Substitutions in a minibinder against a bacterial hydrogenase maturation protease

Target, hydrogenase maturation protease: MKIYVFGNPLVPEDSLPLKYLSELERVFPDINFITVDPNENFPPQGEHNLIILDTVQGIEKPVLLNLSDFESHKKTPVSPHDYDLLFHLLLLKKLGKINTAKIIGIPQYNNESILKEVRQLIINLLRV

Starting binder: SLKKEREERIIRGAIEEQMALLKENLQEFYEEGKITKEQKEYLIREYRRVFERVLRKVIKDIYQ

Folding the sequences together gives this model.
């Protein structure tokens, strides 16, 4: 299993996925956590089914976001900027460049339970 | 090229589909009193701005 990790260590509110990386690699040694270079195209050629770890604005707890759920109109709009990555992936799906995408969303601020909840979301992905 | 033109039409169509869905959601929120008319119009404008920016990025990344 591959999980693509987004984050910017120079921007504190966008750095939590990177800060969690050492612990996630320790707990899940069989998962390939790949840090995404913001200067390179995403996704890599030939990757059709994506799992992403990224910061999401406007959430208070980690959530699993499916691209298929984003395609429905039942999401509550909070901020247009929360959907930048999801809409990018939607366009790629419409072009046949990807098939599925899932985002493990992390809130912009840390507390003691966030990492535990991220680990549980990953455990749940491993069962399916 | 014909492939580039077809793919641009596909992704432009996806923007209009998503804008239509968002407009329906925002209209429902306005009718329920959750947002004002001015907030609805602001969000429509901001979502279109984001979608157009993302479209240009996708085209640039595919066609260099």

All complexes of target and binder were modeled, and the binding outcomes were predicted from them rather than measured.

The first design introduced I10W/Q18F into the starting binder, the initial parent, and predicted binding was reduced. In helix 1 of the parent, I10 lay against target K94 and L95, and Q18 against target F87 and L90. The variant could not be placed reliably on the target. One or both aromatic rings may have been too bulky, but their effects were not separated.

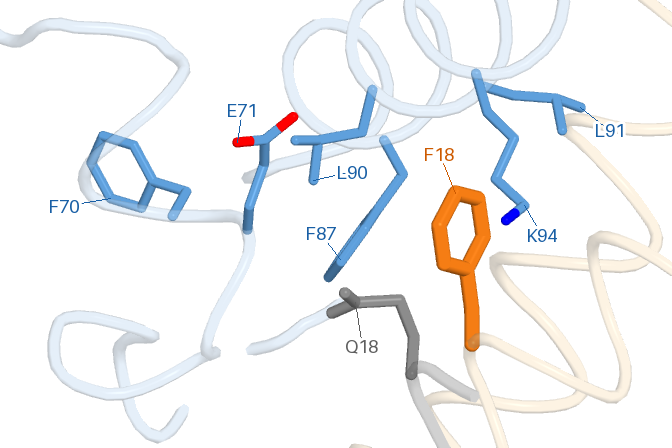
Q18F is shown near target F70, F87, L90 and L91, with the old side chain in gray, the new one in orange and target residues in blue. These views use one predicted model apiece and draw its polar contacts as dashes; the text follows the consensus of the predictions, so the two can differ.

I11A/F29E, also in helix 1, improved predicted binding and became the parent. I11 had contacted target L91 and L95, whereas A11 reached only L91. F29 had grazed target T76, and E29 made no lasting contact. Binder E7 gained a salt bridge to target K97, and binder Q18 met target F70. A smaller residue at position 11 may have let the helix settle better, although neither substitution was tested alone.

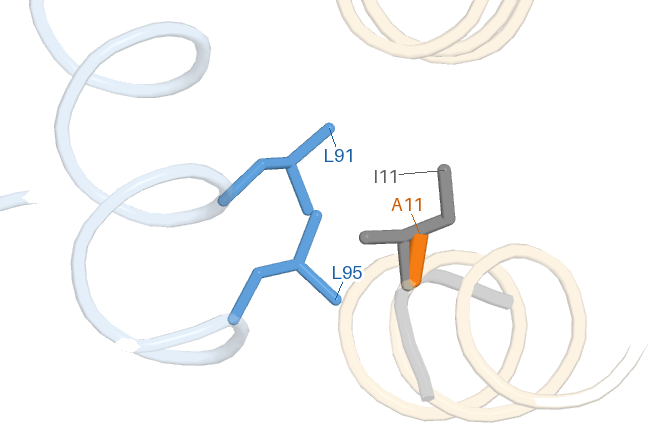
Binder substitution I11A is shown with target L91 and L95.

With Q18N/Y47F, predicted binding was essentially unchanged, and the parent was kept. The shorter N18 retained target F87 but no longer reached F70 or L90. In helix 2, F47 rested against target P80 and Y83 as Y47 had, suggesting that the ring mattered more than its hydroxyl in this parent.

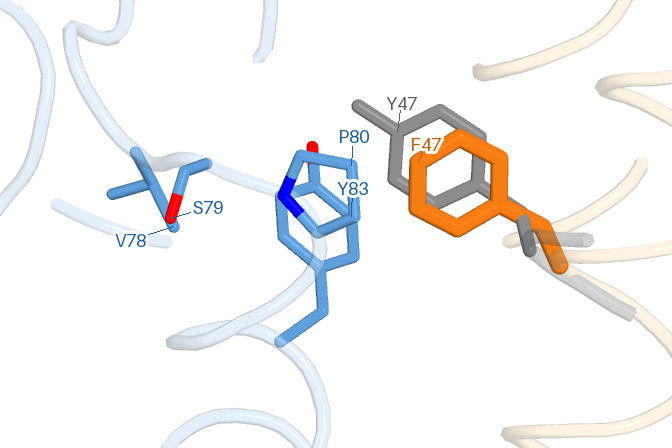
Y47F is shown beside target V78, S79, P80 and Y83.

The single substitution F51A in helix 2 gave a better predicted binder and was carried forward. F51 had contacted target Y83 and F87, while A51 touched only F87. Binder Q18 gained a hydrogen bond to the backbone of target F70, binder V50 reached target F87, and binder I15 moved from target F87 to L91. Target K97 lost its salt bridge with binder E7, but also its proximity to the like charge of binder K3. The large ring had probably crowded the target's aromatic residues, and its removal appeared to let both helices fit better.

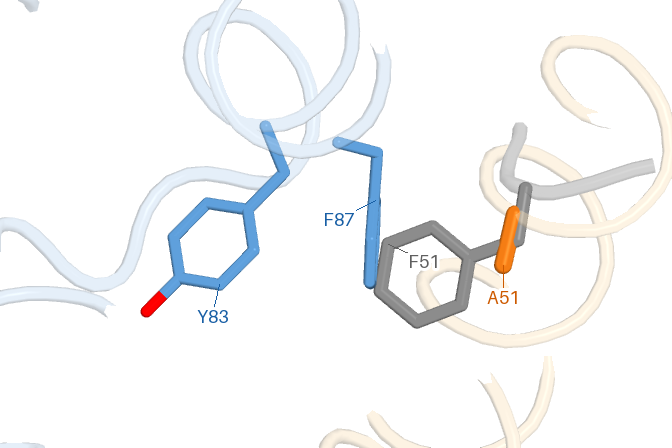
F51A is shown with target Y83 and F87.

A14R, in helix 1, greatly reduced predicted binding and was not retained. A14 had sat against target K94, whereas R14 lay against target L95. Binder Q18 lost its hydrogen bond and packing with target F70, and binder L55 lost target L91, although binder L22 gained target F87. A long, positive side chain beside a target lysine was probably unsuitable in both size and charge.

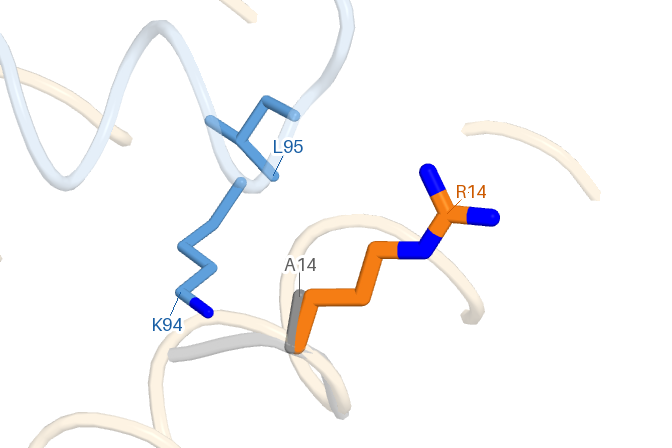
A14R is shown with target K94 and L95, with the parent laid onto the new pose.

The I15P/Q18R design was a much poorer predicted binder than the parent. I15 had contacted target L91, and Q18 had lain among target F70, F87 and L90 while bonding to the F70 backbone. No dependable arrangement of the new complex emerged. Proline lacks the backbone amide hydrogen needed within a helix and may have distorted helix 1, while arginine may have fitted poorly among nonpolar residues. Neither substitution was kept.

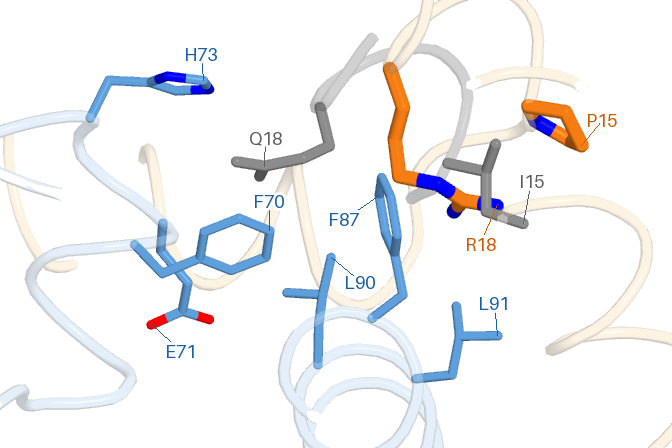
Q18R and I15P are shown near target F70, F87, L90 and L91, with the variant laid onto the parent's pose.

L22T/V50M reduced predicted binding and was set aside. In helix 1, L22 had contacted target H73 and Y83, but T22 only brushed Y83. In helix 2, V50 had rested on target Y83, D84 and F87, whereas M50 lay against target P80. Binder E46 lost its own contact with that proline, and binder E7 regained its salt bridge to target K97. Either reduced nonpolar cover from threonine or the redirected side chain at position 50 could have been responsible.

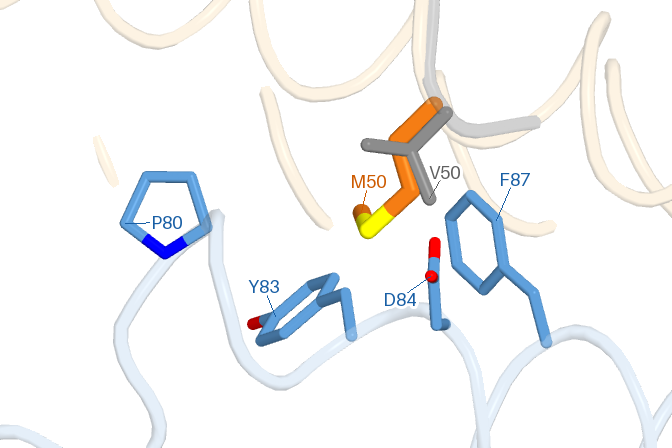
V50M is shown with target P80, Y83, D84 and F87.

A11G/L22M left predicted binding about the same, so the parent stood. G11 kept only a trace of the contact between A11 and target L91, and M22 held target Y83 but not H73. Binder I15 and V50 lost target L91 and F87, respectively. Binder E17 formed a salt bridge with target K94, while binder K34 approached the like charge of target K75. The gains and losses may have offset one another, with methionine serving as an adequate nonpolar replacement for leucine.

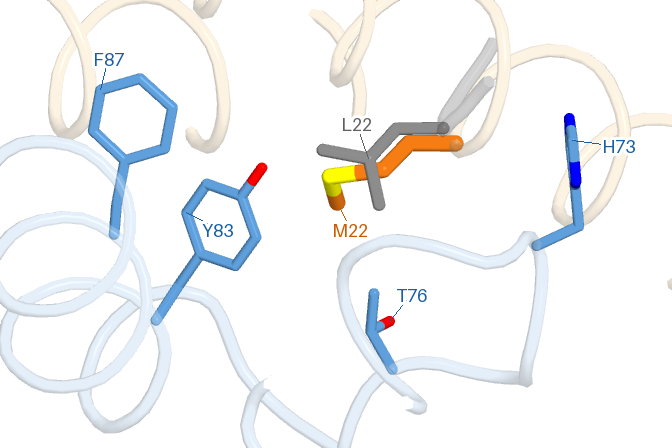
L22M is shown among target H73, T76, Y83 and F87.

For A11K/A51Q, predicted binding was sharply reduced, and the design was dropped. The parent's A11 and A51 had contacted target L91 and F87, respectively, but the variant's position on the target was too uncertain to assign contacts. Both substitutions put longer, polar side chains where a methyl group had faced a hydrophobic surface, so crowding or burial of polar groups was a plausible cause.

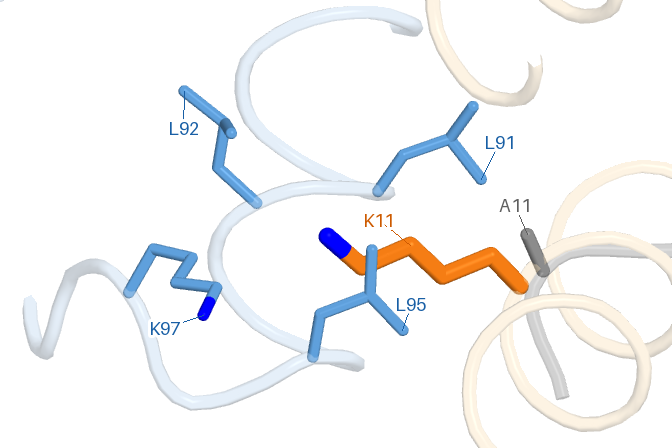
A11K is shown near target L91, L92, L95 and K97, with the variant superposed on the parent's pose.

L22I/V50T made no appreciable difference to predicted binding and was not adopted. I22 kept target Y83 and lost H73, while T50 kept target D84 and F87 and lost Y83. Binder E24 formed a hydrogen bond to target H73, binder N25 met target K75, and binder E7 paired with target K97, while binder E46 left target P80. Threonine has nearly the shape of valine, which may explain its tolerance at this partly polar site.

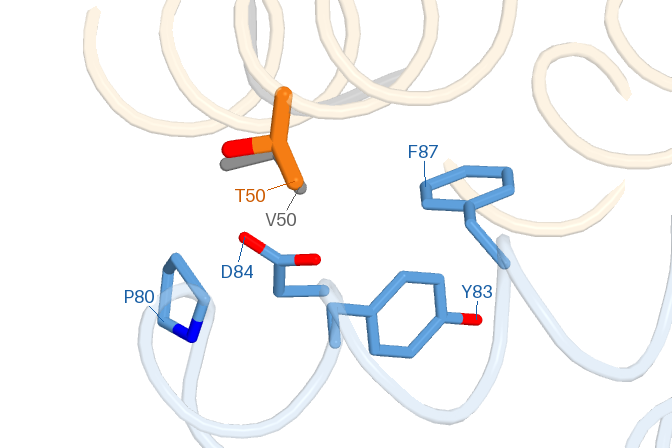
V50T is shown beside target P80, Y83, D84 and F87.

A14M/I62V yielded a poorer predicted binder, leaving the parent in place. M14 extended beyond target K94 to F87, L90 and L91. Near the end of helix 2, I62 had skimmed target L95 and K97, and V62 skimmed only K97. Binder Q18 exchanged its contacts with target F70 for a hydrogen bond to target Y83, and binder I15 shifted from target L91 to F87. Together with A14R, this suggested that bulk at position 14 displaced helix 1 even when it added contacts, although a contribution from I62V could not be excluded.

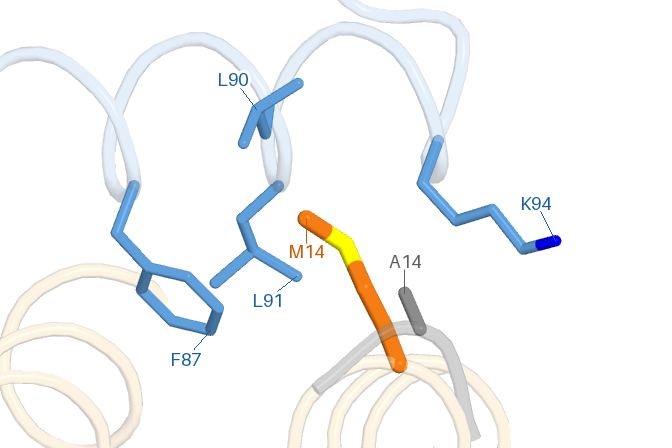
A14M is shown with target F87, L90, L91 and K94.

With E7Q/V54L, predicted binding was reduced, and neither substitution was retained. Q7 in helix 1 still contacted target L95, and L54 in helix 2 still contacted target D84, F87 and H88. Nearby, however, binder L55 lost target L91 and binder V58 lost target H88, while binder L22 gained target F87. The longer leucine may have propped helix 2 away from the surface. Removing the negative charge near target K97 may also have mattered.

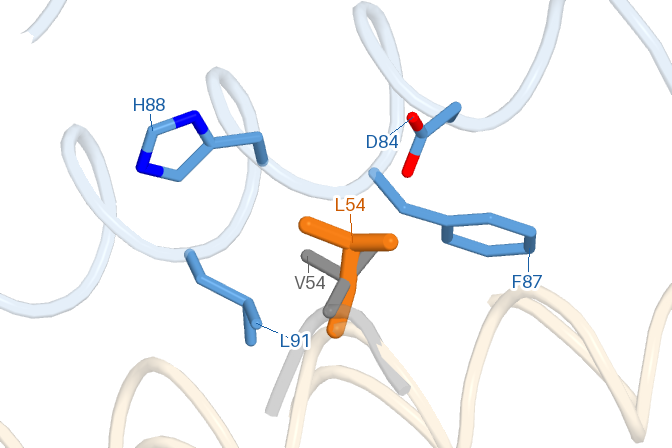
V54L is shown with target D84, F87, H88 and L91.

Q18N alone left predicted binding effectively unchanged, and glutamine was kept. N18 preserved the contacts with target F70, F87 and L90, added Y83, and bonded to that tyrosine in place of the F70 backbone. Binder I15 moved from target L91 to F87, binder V50 and L55 lost contacts, and binder E17 paired with target K94. Either neutral amide appeared able to find a hydrogen-bond partner here.

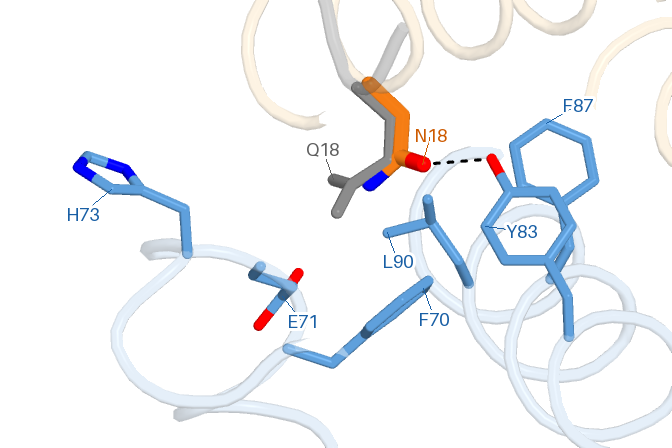
Q18N is shown among target F70, Y83, F87 and L90.

On its own, L22I was comparable to the parent in predicted binding and was not carried forward. I22 again held target Y83 without reaching H73, and binder E7 formed its salt bridge to target K97. As with methionine, a medium-sized nonpolar side chain against the tyrosine seemed sufficient.

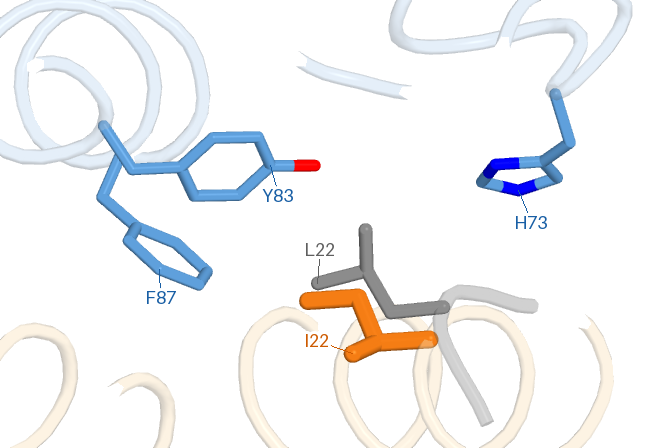
L22I is shown with target H73, Y83 and F87.

L43R, in helix 2, had little effect on predicted binding, and the parent was retained. R43 lay against target P80 just as L43 had. The aliphatic part of arginine presumably supplied the same contact while its charged end remained in solvent.

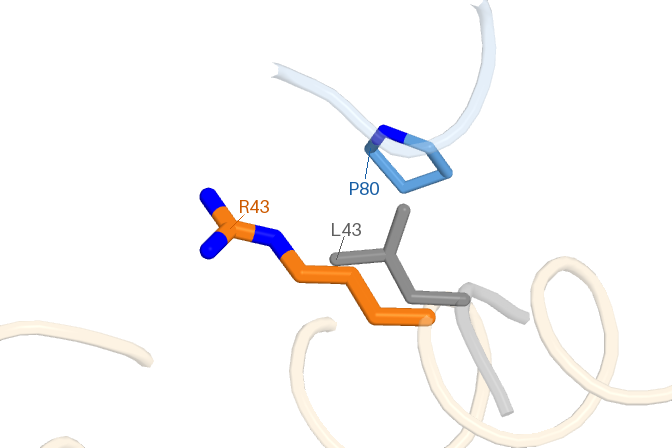
L43R is shown beside target P80.

L22Y/D61L gave a poorer predicted binder and was discarded. Y22 contacted target H73 and Y83 as leucine had, and L61 in helix 2 settled against target N41, which D61 had only grazed. Binder Y47 lost target P80 and gained F87, which binder V50 no longer reached. Binder Q18 gained a hydrogen bond to the backbone of target E71. The tyrosine may have disturbed neighboring side chains, but the contacts did not clearly explain the result.

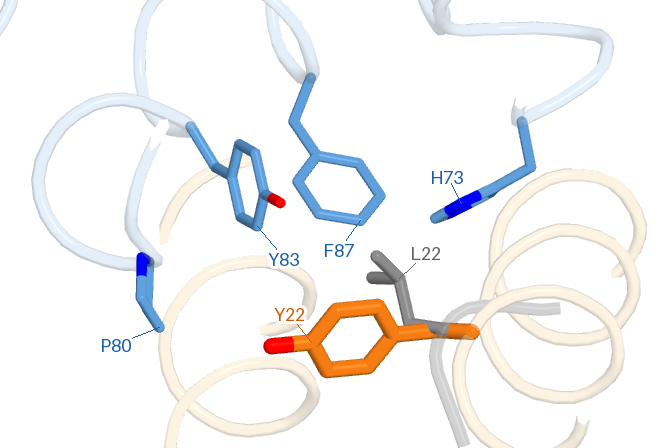
L22Y is shown with target H73, P80, Y83 and F87.

I15F/L55E improved predicted binding, and both substitutions were kept. In helix 1, F15 lay against target F87, whereas I15 had contacted target L91. In helix 2, L55 had also rested on target L91, but E55 made only glancing contact with it and with F87. Binder E7 and E17 formed salt bridges to target K97 and K94, respectively. Binder Q18 left target F70 to bond with target Y83, and binder V50 lost target F87. Aromatic pairing and the added salt bridges may have outweighed the lost packing, although neither substitution could be credited alone.

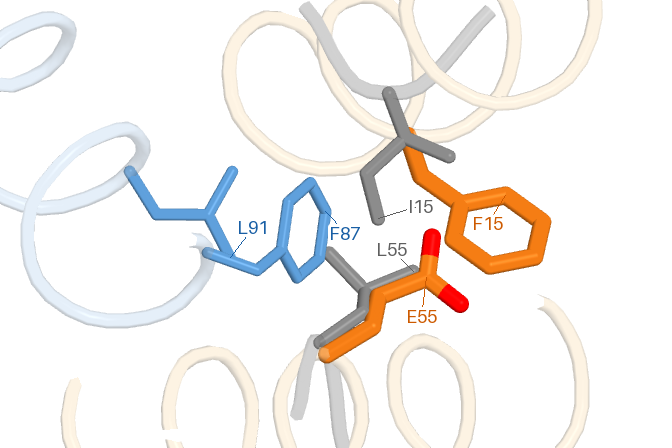
I15F and L55E are shown with target F87 and L91.

This design ranked best overall. It differed from the starting sequence by I11A/I15F/F29E/F51A/L55E, was a far better predicted binder, and had a confidently modeled interface.

Final binder: SLKKEREERIARGAFEEQMALLKENLQEEYEEGKITKEQKEYLIREYRRVAERVERKVIKDIYQ

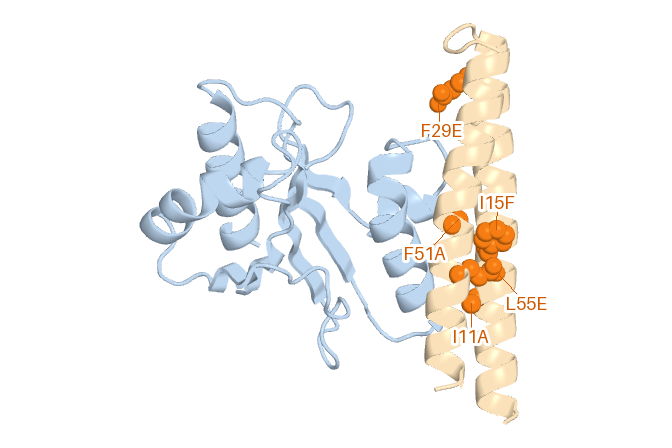
The whole final complex is shown with the target in pale blue, the binder in pale orange and the side chains that differ from the start as orange spheres.

Overall, the predictions favored two helices fitted closely over target Y83, F87, L90, L91 and L95, with small binder residues facing the surface at key points. Alanine was preferred at position 51, against target F87, and at position 14, against target K94. Paired substitutions also supported a small residue at position 11 and phenylalanine at position 15, beside target F87. Position 18 suited a neutral amide, and position 22 a medium-sized nonpolar residue against target Y83. In helix 2, the favored designs had an aromatic ring at position 47 over target P80 and Y83, valine or threonine at 50, and valine at 54, while position 43 accepted leucine or arginine. Around this core, binder E7, E17 and R53 complemented the charges of target K97, K94 and D84, respectively, although these pairs were not tested individually.

The predictions disfavored arginine at binder position 14 and phenylalanine at 51. With less certainty, because the substitutions came in pairs, they also argued against proline within helix 1, long polar residues at 11 or 51, threonine at 22, and larger side chains at 10, 14, 18, 22, 50 or 54.